Designing a minibinder against a Bdellovibrionota addiction module killer protein

A proline sits near the middle of the binding site on this addiction module killer protein from Bdellovibrionota. It belongs to a small nonpolar patch flanked by charged residues, many of them glutamates. The binder is a helical protein of 91 residues. Every structure and effect on binding described here comes from computation, not from experiment.

Target sequence: MSSKDTFTAEVPKEIKEDSCYNDWEENLDGSLLPKVVAAREKIASDGVITSAKDLGEGLYEKKWNSGLRLYFAVVIESDGNKTLLLLGSGKGRDQDKAIQQSRDNLKNYSVFNDSIVKKD

Starting binder: MSVQEALNSFIRSAKASGDEALRDMPDAMGNLVPKLKDAREKGNMSLREIRRIIRTIKYLYNIAKSPEGKEALKFLLNLALEVEAEIERRQ

The predicted pose of the binder on its target:
């Protein structure tokens, strides 16, 4: 069970997509895309991401039972507003590479490093 | 029967039957009908978002087994395509 240390994250409803996320989403297997769409609808309606894991330094992971992973962070826009940044999981199934790619991409943003509110 | 009612009935039936791919579909997917109707009227959805929804509906249509589910998904697809056209018109 990988649900130890997972939580329901309270996140901004406004979604921003890194270019890496867009490439990842476009190449998702058709059986997986509905899971991502449902998660996005839950963010829009409730402002939450379930089954989140804190990876440190403002980076978070949502994992589905299928093994699909979505990396995300809260970022601060130039006007001071917080937005949920979706980073995708990069290419392939190498978790360490996907995490490192996400951290590299986060260097382009003002990351909110304080704790995300946990709703569990 | 409304499209939303047909979709909800389809999801309940799938959870009780052999449509395993649909059994795990989150309840949040049931909110698409009012969202799409609102977007058709107001164009308040991005082109990227509507295309994502269209891809999802097409997949669900291809795997749905019940005639009622396929009919509801076909209607939902047509509604989503109308939304896409409205968004493109406003660009």
């Amino acid at each position: 069970m990988s649900s130890k240390d997972t939580f329901t994250a309270e996140v901004p409803k406004e979604i921003k997509e890194d270019s890496c996320y867009n490439d990842w989403e476009e190449n998702l297997d058709g059986s997986l895309l509905p899971k991502v769409v449902a998660a996005r609808e839950k963010i829009a309606s409730d402002g939450v991401i379930t089954s989140a894991k804190d990876l440190g330094e403002g980076l978070y992971e949502k994992k589905w039972n299928s093994g699909l992973r979505l990396y995300f962070a809260v970022v601060i826009e130039s006007d001071g507003n917080k937005t949920l940044l979706l980073l995708g999981s990069g290419k392939g199934r190498d978790q360490d590479k996907a995490i490192q790619q996400s951290r590299d991409n986060l260097k382009n943003y003002s990351v909110f490093n304080d704790s995300i509110v946990k709703k569990d | 029967m409304s499209v939303q009612e047909a979709l909800n009935s389809f999801i309940r039936s799938a959870k009780a039957s052999g449509d395993e791919a649909l059994r795990d579909m989150p309840d949040a997917m049931g909110n698409l009908v009012p969202k799409l109707k609102d977007a058709r009227e107001k164009g308040n959805m991005s082109l990227r978002e509507i295309r994502r929804i269209i891809r999802t509906i097409k997949y669900l249509y291809n795997i749905a087994k019940s005639p009622e589910g396929k009919e509801a998904l076909k209607f939902l697809l047509n509604l989503a395509l109308e939304v896409e056209a409205e968004i493109e018109r406003r660009q």

In the starting model, binder helix 2 lies along target Val37, Ala38 and Glu41, while helix 3 runs from the glutamates around Glu25 to the proline, Pro34. Each variant is made from the parent, the best design so far, and compared with it.

The first mutation, R52L, replaces a helix 3 arginine that forms salt bridges with target Glu17 and Glu25 and packs against Glu25, Val37 and the like-charged Arg40. The variant is predicted to bind more tightly and becomes the parent. Leucine keeps the packing on Glu25 and Val37, and binder Thr56 gains target Leu33 and Val37. Better nonpolar packing and relief from Arg40 may offset the lost salt bridges.

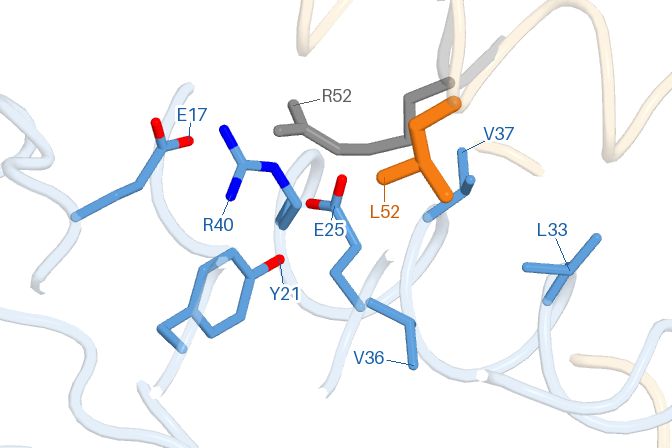
R52L near target Glu17, Glu25, Val37 and Arg40, with the old side chain gray, the new one orange and target residues blue. Here and below, any dashes link polar atoms that lie close in one sampled model; the text goes by what most predictions agree on, which may be fewer bonds.

K35Y and T56W replace binder Lys35, which pairs with target Glu41, and Thr56, which rests on target Leu33, Pro34 and Val37. The variant ranks far lower. No reliable pose emerges, so crowding by tryptophan and loss of the charge pair are only possible explanations.

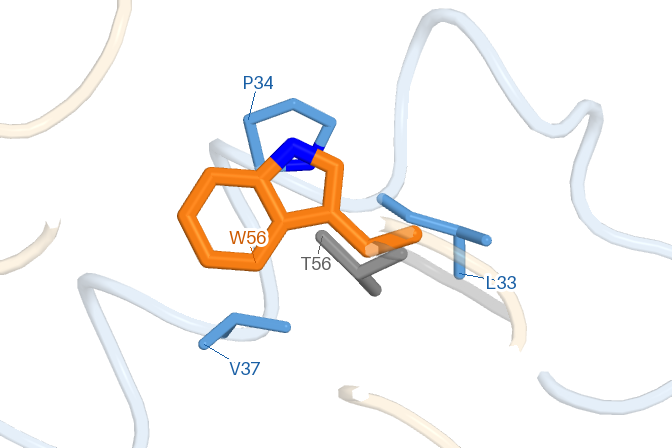
T56W with target Leu33, Pro34 and Val37.

L52M and R55H both alter helix 3, where Leu52 touches target Glu25 and Val37, and Arg55 lies on target Leu33 and hydrogen bonds to the backbone of Glu25 and Leu28. Predicted affinity decreases sharply. The placement is uncertain, but histidine plausibly lacks the reach for those backbone bonds.

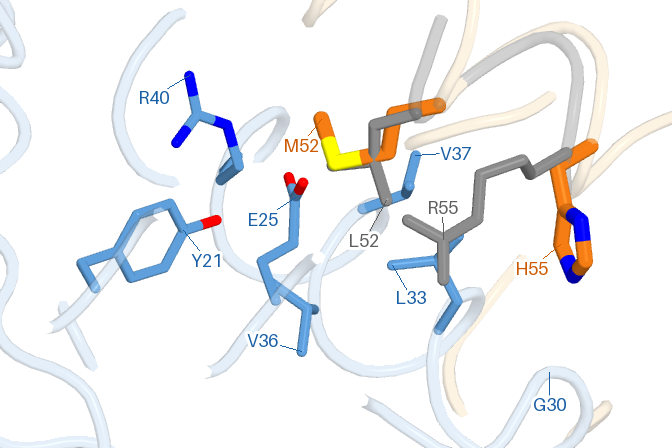
L52M and R55H with target Glu25, Leu33 and Val37.

N31R changes a helix 2 asparagine with no persistent target contact, and Y59N replaces a helix 3 tyrosine lying on target Gly30, Ser31 and Pro34. The pair is expected to make a much stronger binder and is carried forward. Arg31 hydrogen bonds to target Ser45, and Asn59 bonds to the Gly30 backbone while still touching Pro34. Binder Glu20 also gains target Lys35, and Ile63 gains target Ser31, although Arg48 loses its salt bridge to target Glu26. Either new hydrogen bond could contribute.

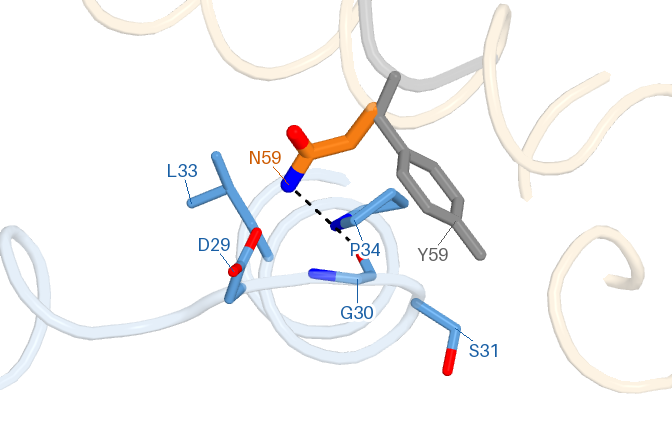
Y59N with target Gly30, Ser31 and Pro34.

L52I and N59T put β-branched side chains in place of Leu52, on target Glu25 and Val37, and Asn59, on target Gly30 and Pro34. This variant is predicted to bind more weakly. Isoleucine misses Val37, threonine makes no bond to Gly30, and binder Ile63 leaves target Ser31. Branching near the backbone may limit the reach of both new residues.

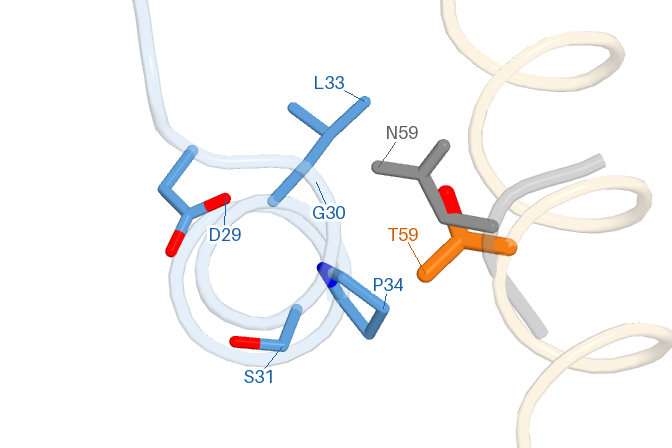
N59T with target Gly30, Ser31 and Pro34.

L32V shortens a binder leucine that packs against target Glu41. It comes with R55Y, at an arginine that in this parent pairs with target Glu25 and Glu26 besides its backbone bonds and Leu33 contact. The combination is computed to be strongly unfavorable and gives no dependable pose. Tyrosine cannot form those salt bridges, though the shorter valine may also matter.

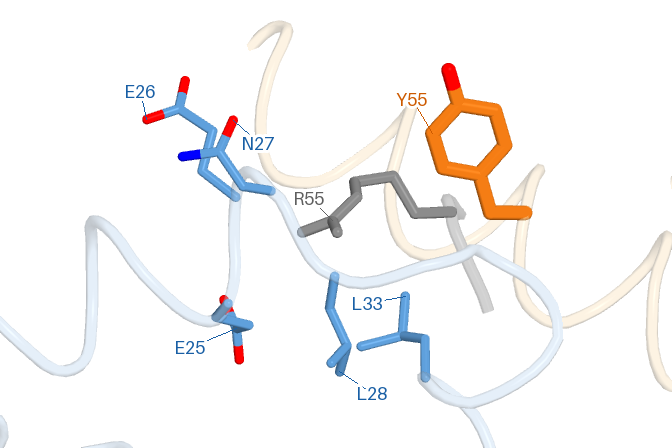
R55Y with target Glu25, Glu26, Leu28 and Leu33.

M25S changes a helix 2 methionine that rests on target Pro34. The variant ranks lower. Serine only grazes the proline, and the lost nonpolar cover seems to outweigh a new backbone hydrogen bond between binder Glu20 and target Lys35.

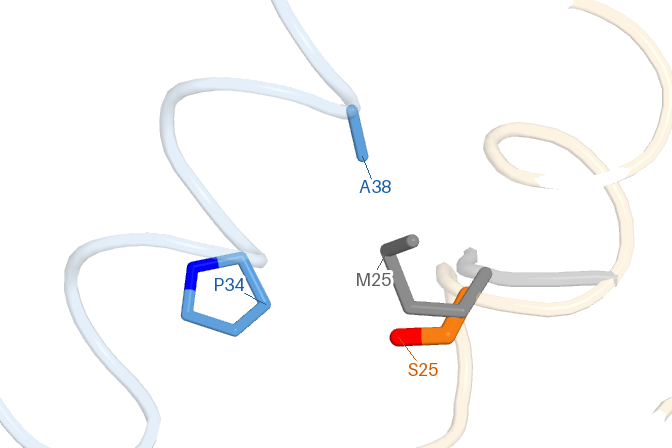
M25S with target Pro34 and Ala38.

A28N and L52S introduce polar groups where binder Ala28 meets target Ala38 and Leu52 meets target Glu25 and Val37. A much weaker binder is expected. The model finds no settled arrangement, but both mutations would press polar atoms against nonpolar surface, which is generally costly.

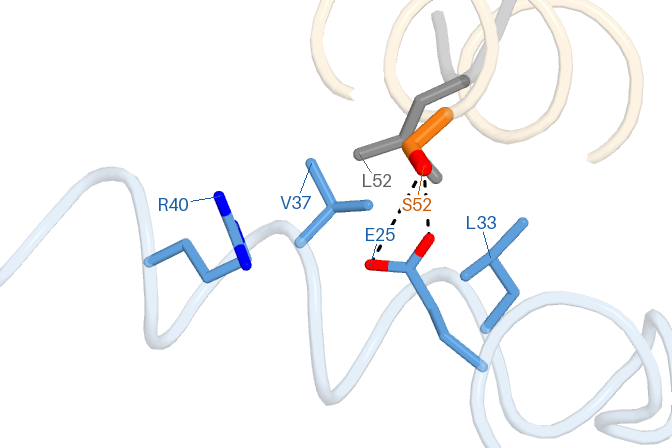
L52S with target Glu25, Leu33, Val37 and Arg40.

K15R changes a helix 1 lysine with no lasting target contact, while L52R returns arginine in place of the leucine on target Glu25 and Val37. Predicted affinity increases, and this variant becomes the parent. Arg52 recovers its salt bridges with target Glu17 and Glu25, binder Arg48 packs against target Asn22, and Glu20 gains the backbone bond to target Lys35. Arg15 stays clear of the interface. Since leucine ranked higher earlier, the preference at position 52 may depend on the rest of the binder, or K15R may act indirectly. The contacts do not settle this.

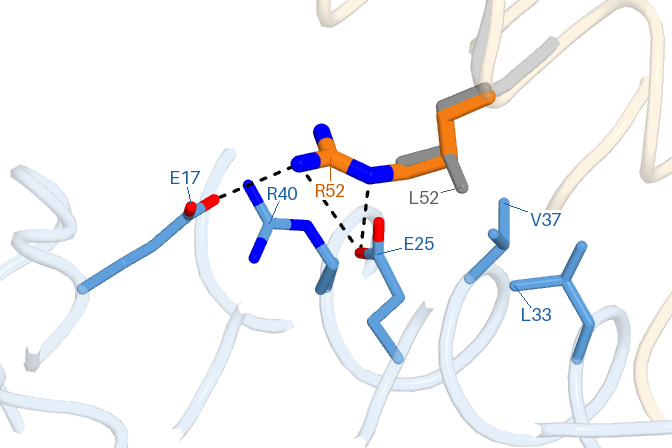
L52R with target Glu17, Glu25, Val37 and Arg40.

L60Y enlarges a helix 3 leucine that touches target Pro34. The mutation is computed to be highly unfavorable. No trustworthy pose results, and the aromatic ring may simply not fit beside the proline.

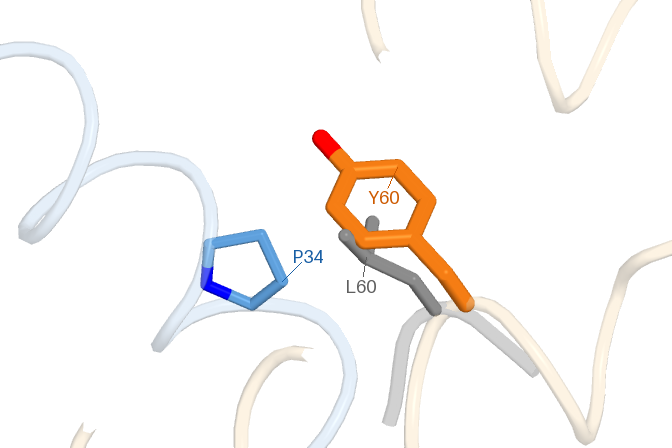
L60Y with target Pro34.

T56A and N59W replace binder Thr56, on target Pro34 and Val37, and Asn59, which bonds to the target Gly30 backbone. The variant is predicted to bind far more weakly. Alanine still touches the nonpolar patch, and tryptophan spreads over Gly30, Ser31 and Pro34 without the hydrogen bond. Binder Glu20 and Arg31 also lose contacts, suggesting that the mutations shift helix 2.

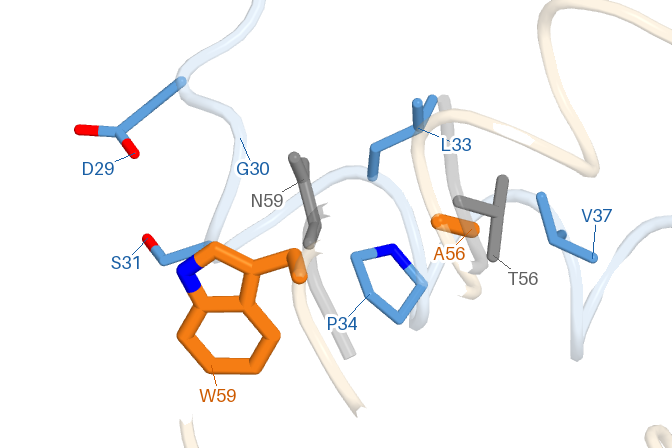
N59W and T56A with target Gly30, Ser31, Pro34 and Val37.

R31Q replaces the binder arginine that now packs against target Glu41, hydrogen bonds to Ser45 and pairs with Asp46, close to the like-charged Lys42. The variant ranks much lower. Glutamine only brushes Glu41 and Ser45, and contacts made by binder Glu20 and Ile63 fall away. This single mutation isolates the value of Arg31, probably its length and positive charge.

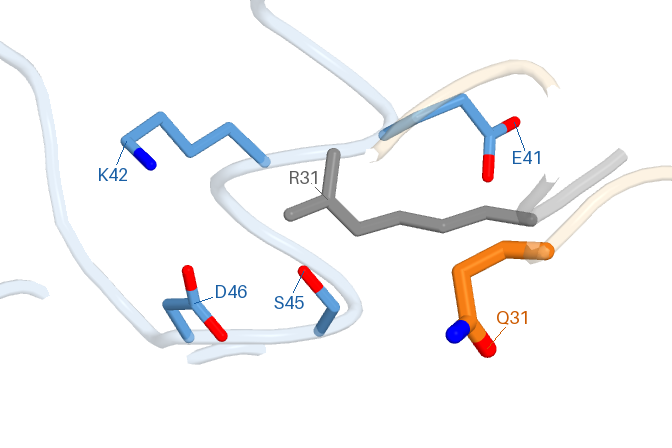
R31Q with target Glu41, Lys42, Ser45 and Asp46.

R31A removes the same side chain from target Glu41, Ser45 and Asp46. It is paired with R48K, at a helix 3 arginine that engages target Glu17, Asn22, Glu25 and Glu26. Predicted affinity decreases greatly. Ala31 holds no stable contact, and Lys48 keeps only Glu17 and Asn22, perhaps because an amine cannot span as many partners as a guanidinium group. The loss of Arg31 alone could account for the result.

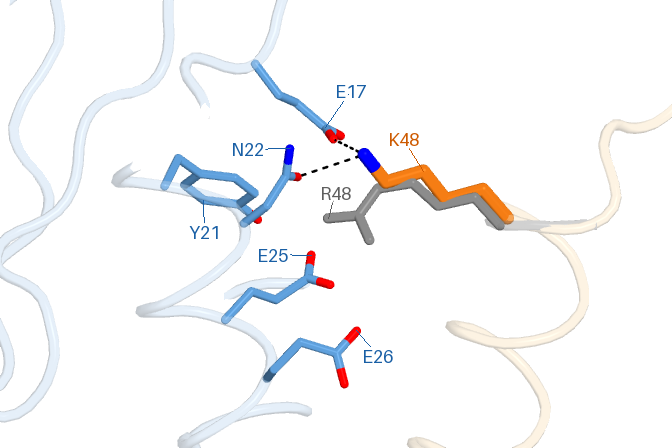
R48K with target Glu17, Asn22, Glu25 and Glu26.

E20A and R48Y remove the charges of binder Glu20, which pairs with target Lys35, and Arg48, which sits among the target glutamates. The variant is expected to be a far weaker binder. Ala20 disengages, Tyr48 makes only a hydrogen bond to Glu25, and binder Arg55 loses target Glu26. Poorer charge matching at both sites is the likely cause.

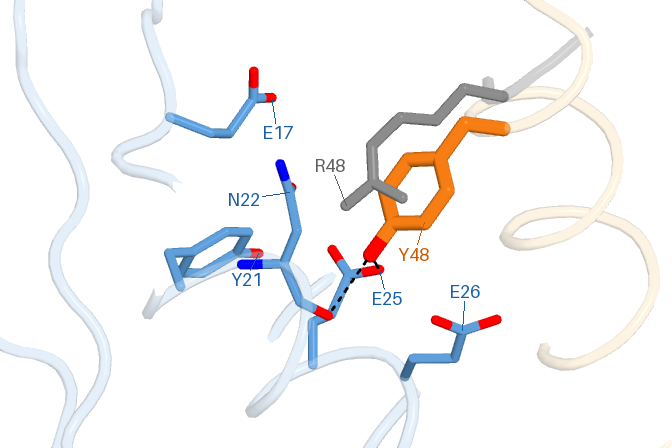
R48Y with target Glu17, Asn22, Glu25 and Glu26.

A28Q and T56I enlarge binder Ala28, against target Ala38, and Thr56, against target Pro34 and Val37. Together they rank far below the parent. Gln28 touches Pro34 instead of Ala38, Ile56 trades Val37 for Leu33, and binder Glu20 separates from target Lys35. The added bulk appears to displace the helices.

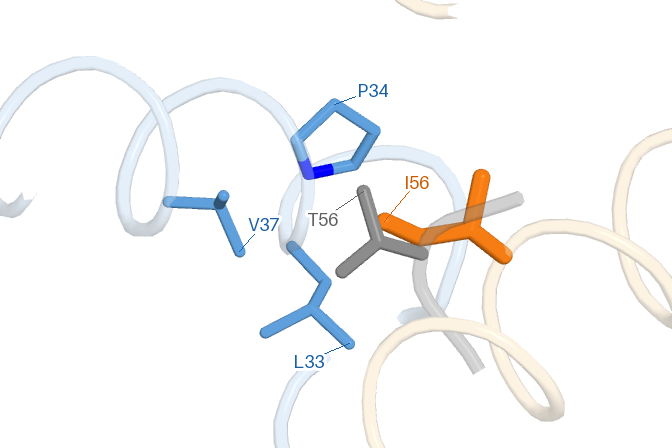
T56I with target Leu33, Pro34 and Val37.

A21G trims a helix 2 alanine that makes only glancing contact with target Ser31 and Lys35. Weaker binding is predicted. Glycine barely reaches target Lys35 and Trp64, and neighboring binder Glu20 loses both its salt bridge and its backbone bond to Lys35. Glycine may loosen the helix that positions Glu20.

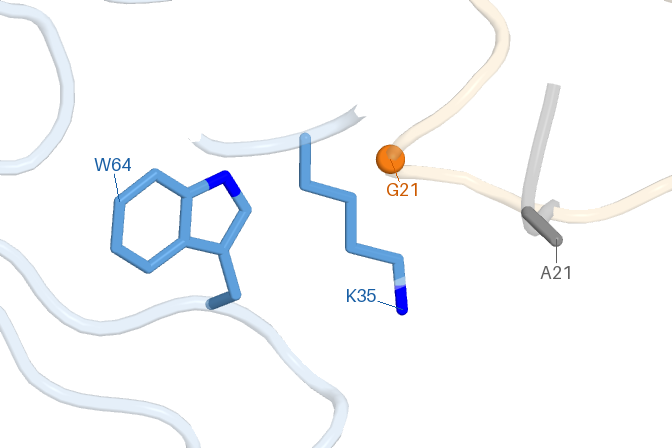
A21G with target Lys35 and Trp64, the old binder laid onto the new pose.

R48K is next combined with L60F, changing the binder arginine among target Glu17, Asn22, Glu25 and Glu26 and the leucine on target Pro34. The result is computed to be very unfavorable, with no reliable binding geometry. This is consistent with L60Y and a lack of room for a ring, although lysine may share the responsibility.

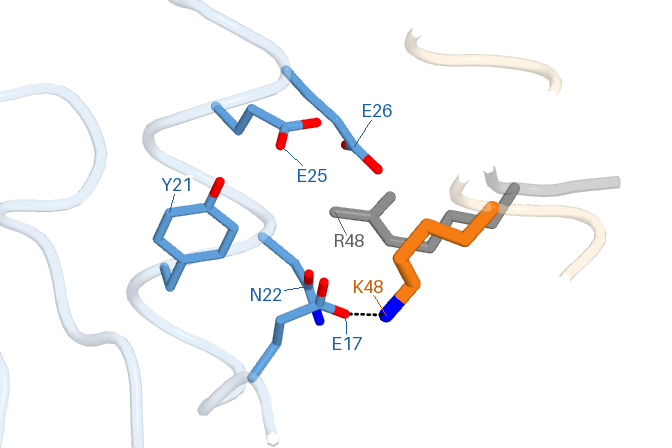
R48K with target Glu17, Asn22, Glu25 and Glu26.

R48Y and N59Y place tyrosines where binder Arg48 meets the target glutamates and Asn59 bonds to target Gly30. The variant is predicted to bind much more weakly. Tyr48 lies against Asn22 and Glu26 without salt bridges, while Tyr59 regains its original packing on Gly30, Ser31 and Pro34 but lacks the backbone bond. Ring packing seems a poor substitute for these polar interactions.

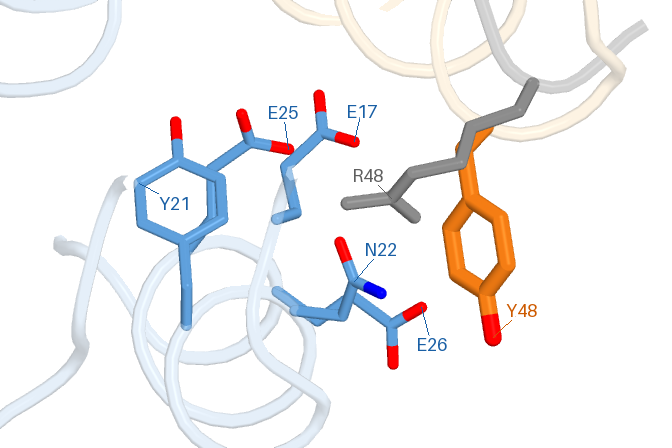
R48Y with target Glu17, Asn22, Glu25 and Glu26.

R52N shortens the binder arginine that pairs with target Glu17 and Glu25 and packs against Val37 and Arg40. Predicted affinity decreases steeply. The pose is unresolved, but asparagine plausibly offers neither the charge of arginine nor the nonpolar surface that arginine and leucine both bring to Val37.

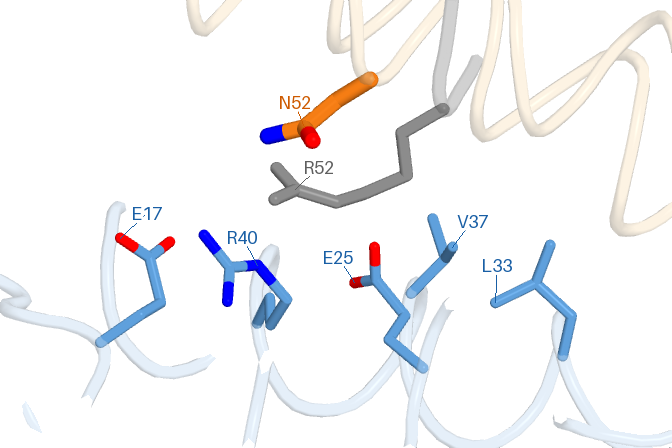
R52N with target Glu17, Glu25, Val37 and Arg40.

The best design overall is the variant made with K15R and L52R. It differs from the starting binder by K15R, N31R and Y59N, ranks far higher, and has a confidently predicted interface.

Final binder: MSVQEALNSFIRSARASGDEALRDMPDAMGRLVPKLKDAREKGNMSLREIRRIIRTIKNLYNIAKSPEGKEALKFLLNLALEVEAEIERRQ

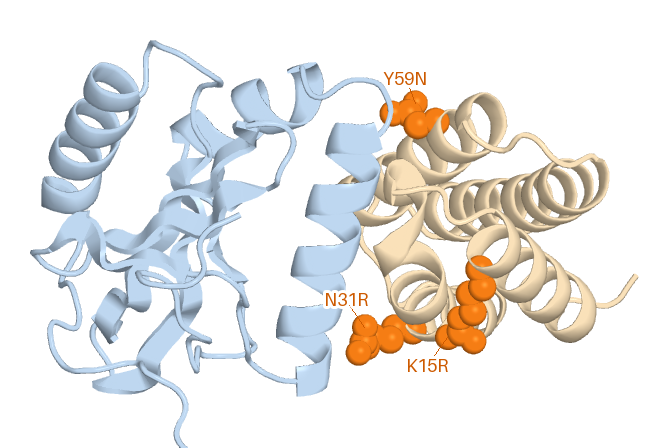
The final complex, with the target pale blue, the binder pale orange and the side chains that differ from the start as orange spheres.

The predictions favor a binder that covers the target's nonpolar patch closely and reaches the acidic residues on either side with long, positive side chains. Binder Arg31, facing target Ser45 and Asp46, has direct support from a single mutation. Arg48 and Arg55 suit the cluster of target Glu17, Glu25 and Glu26, though their replacements were tested only alongside other mutations. Position 52 favors a side chain that packs on target Val37, either arginine or leucine depending on context.

Around target Pro34, Val37 and Ala38, the preferred binder residues are Met25, Ala28, Thr56 and Leu60, with Asn59 bonding to the target Gly30 backbone. Binder Glu20 and Lys35 complement target Lys35 and Glu41, respectively. The predictions argue against aromatic rings at binder positions 56, 59 and 60, added bulk at 28, short polar residues at 25 and 52, glycine at 21, and loss of the arginine at 31, 48 or 55. Where that evidence comes only from paired mutations, it remains tentative.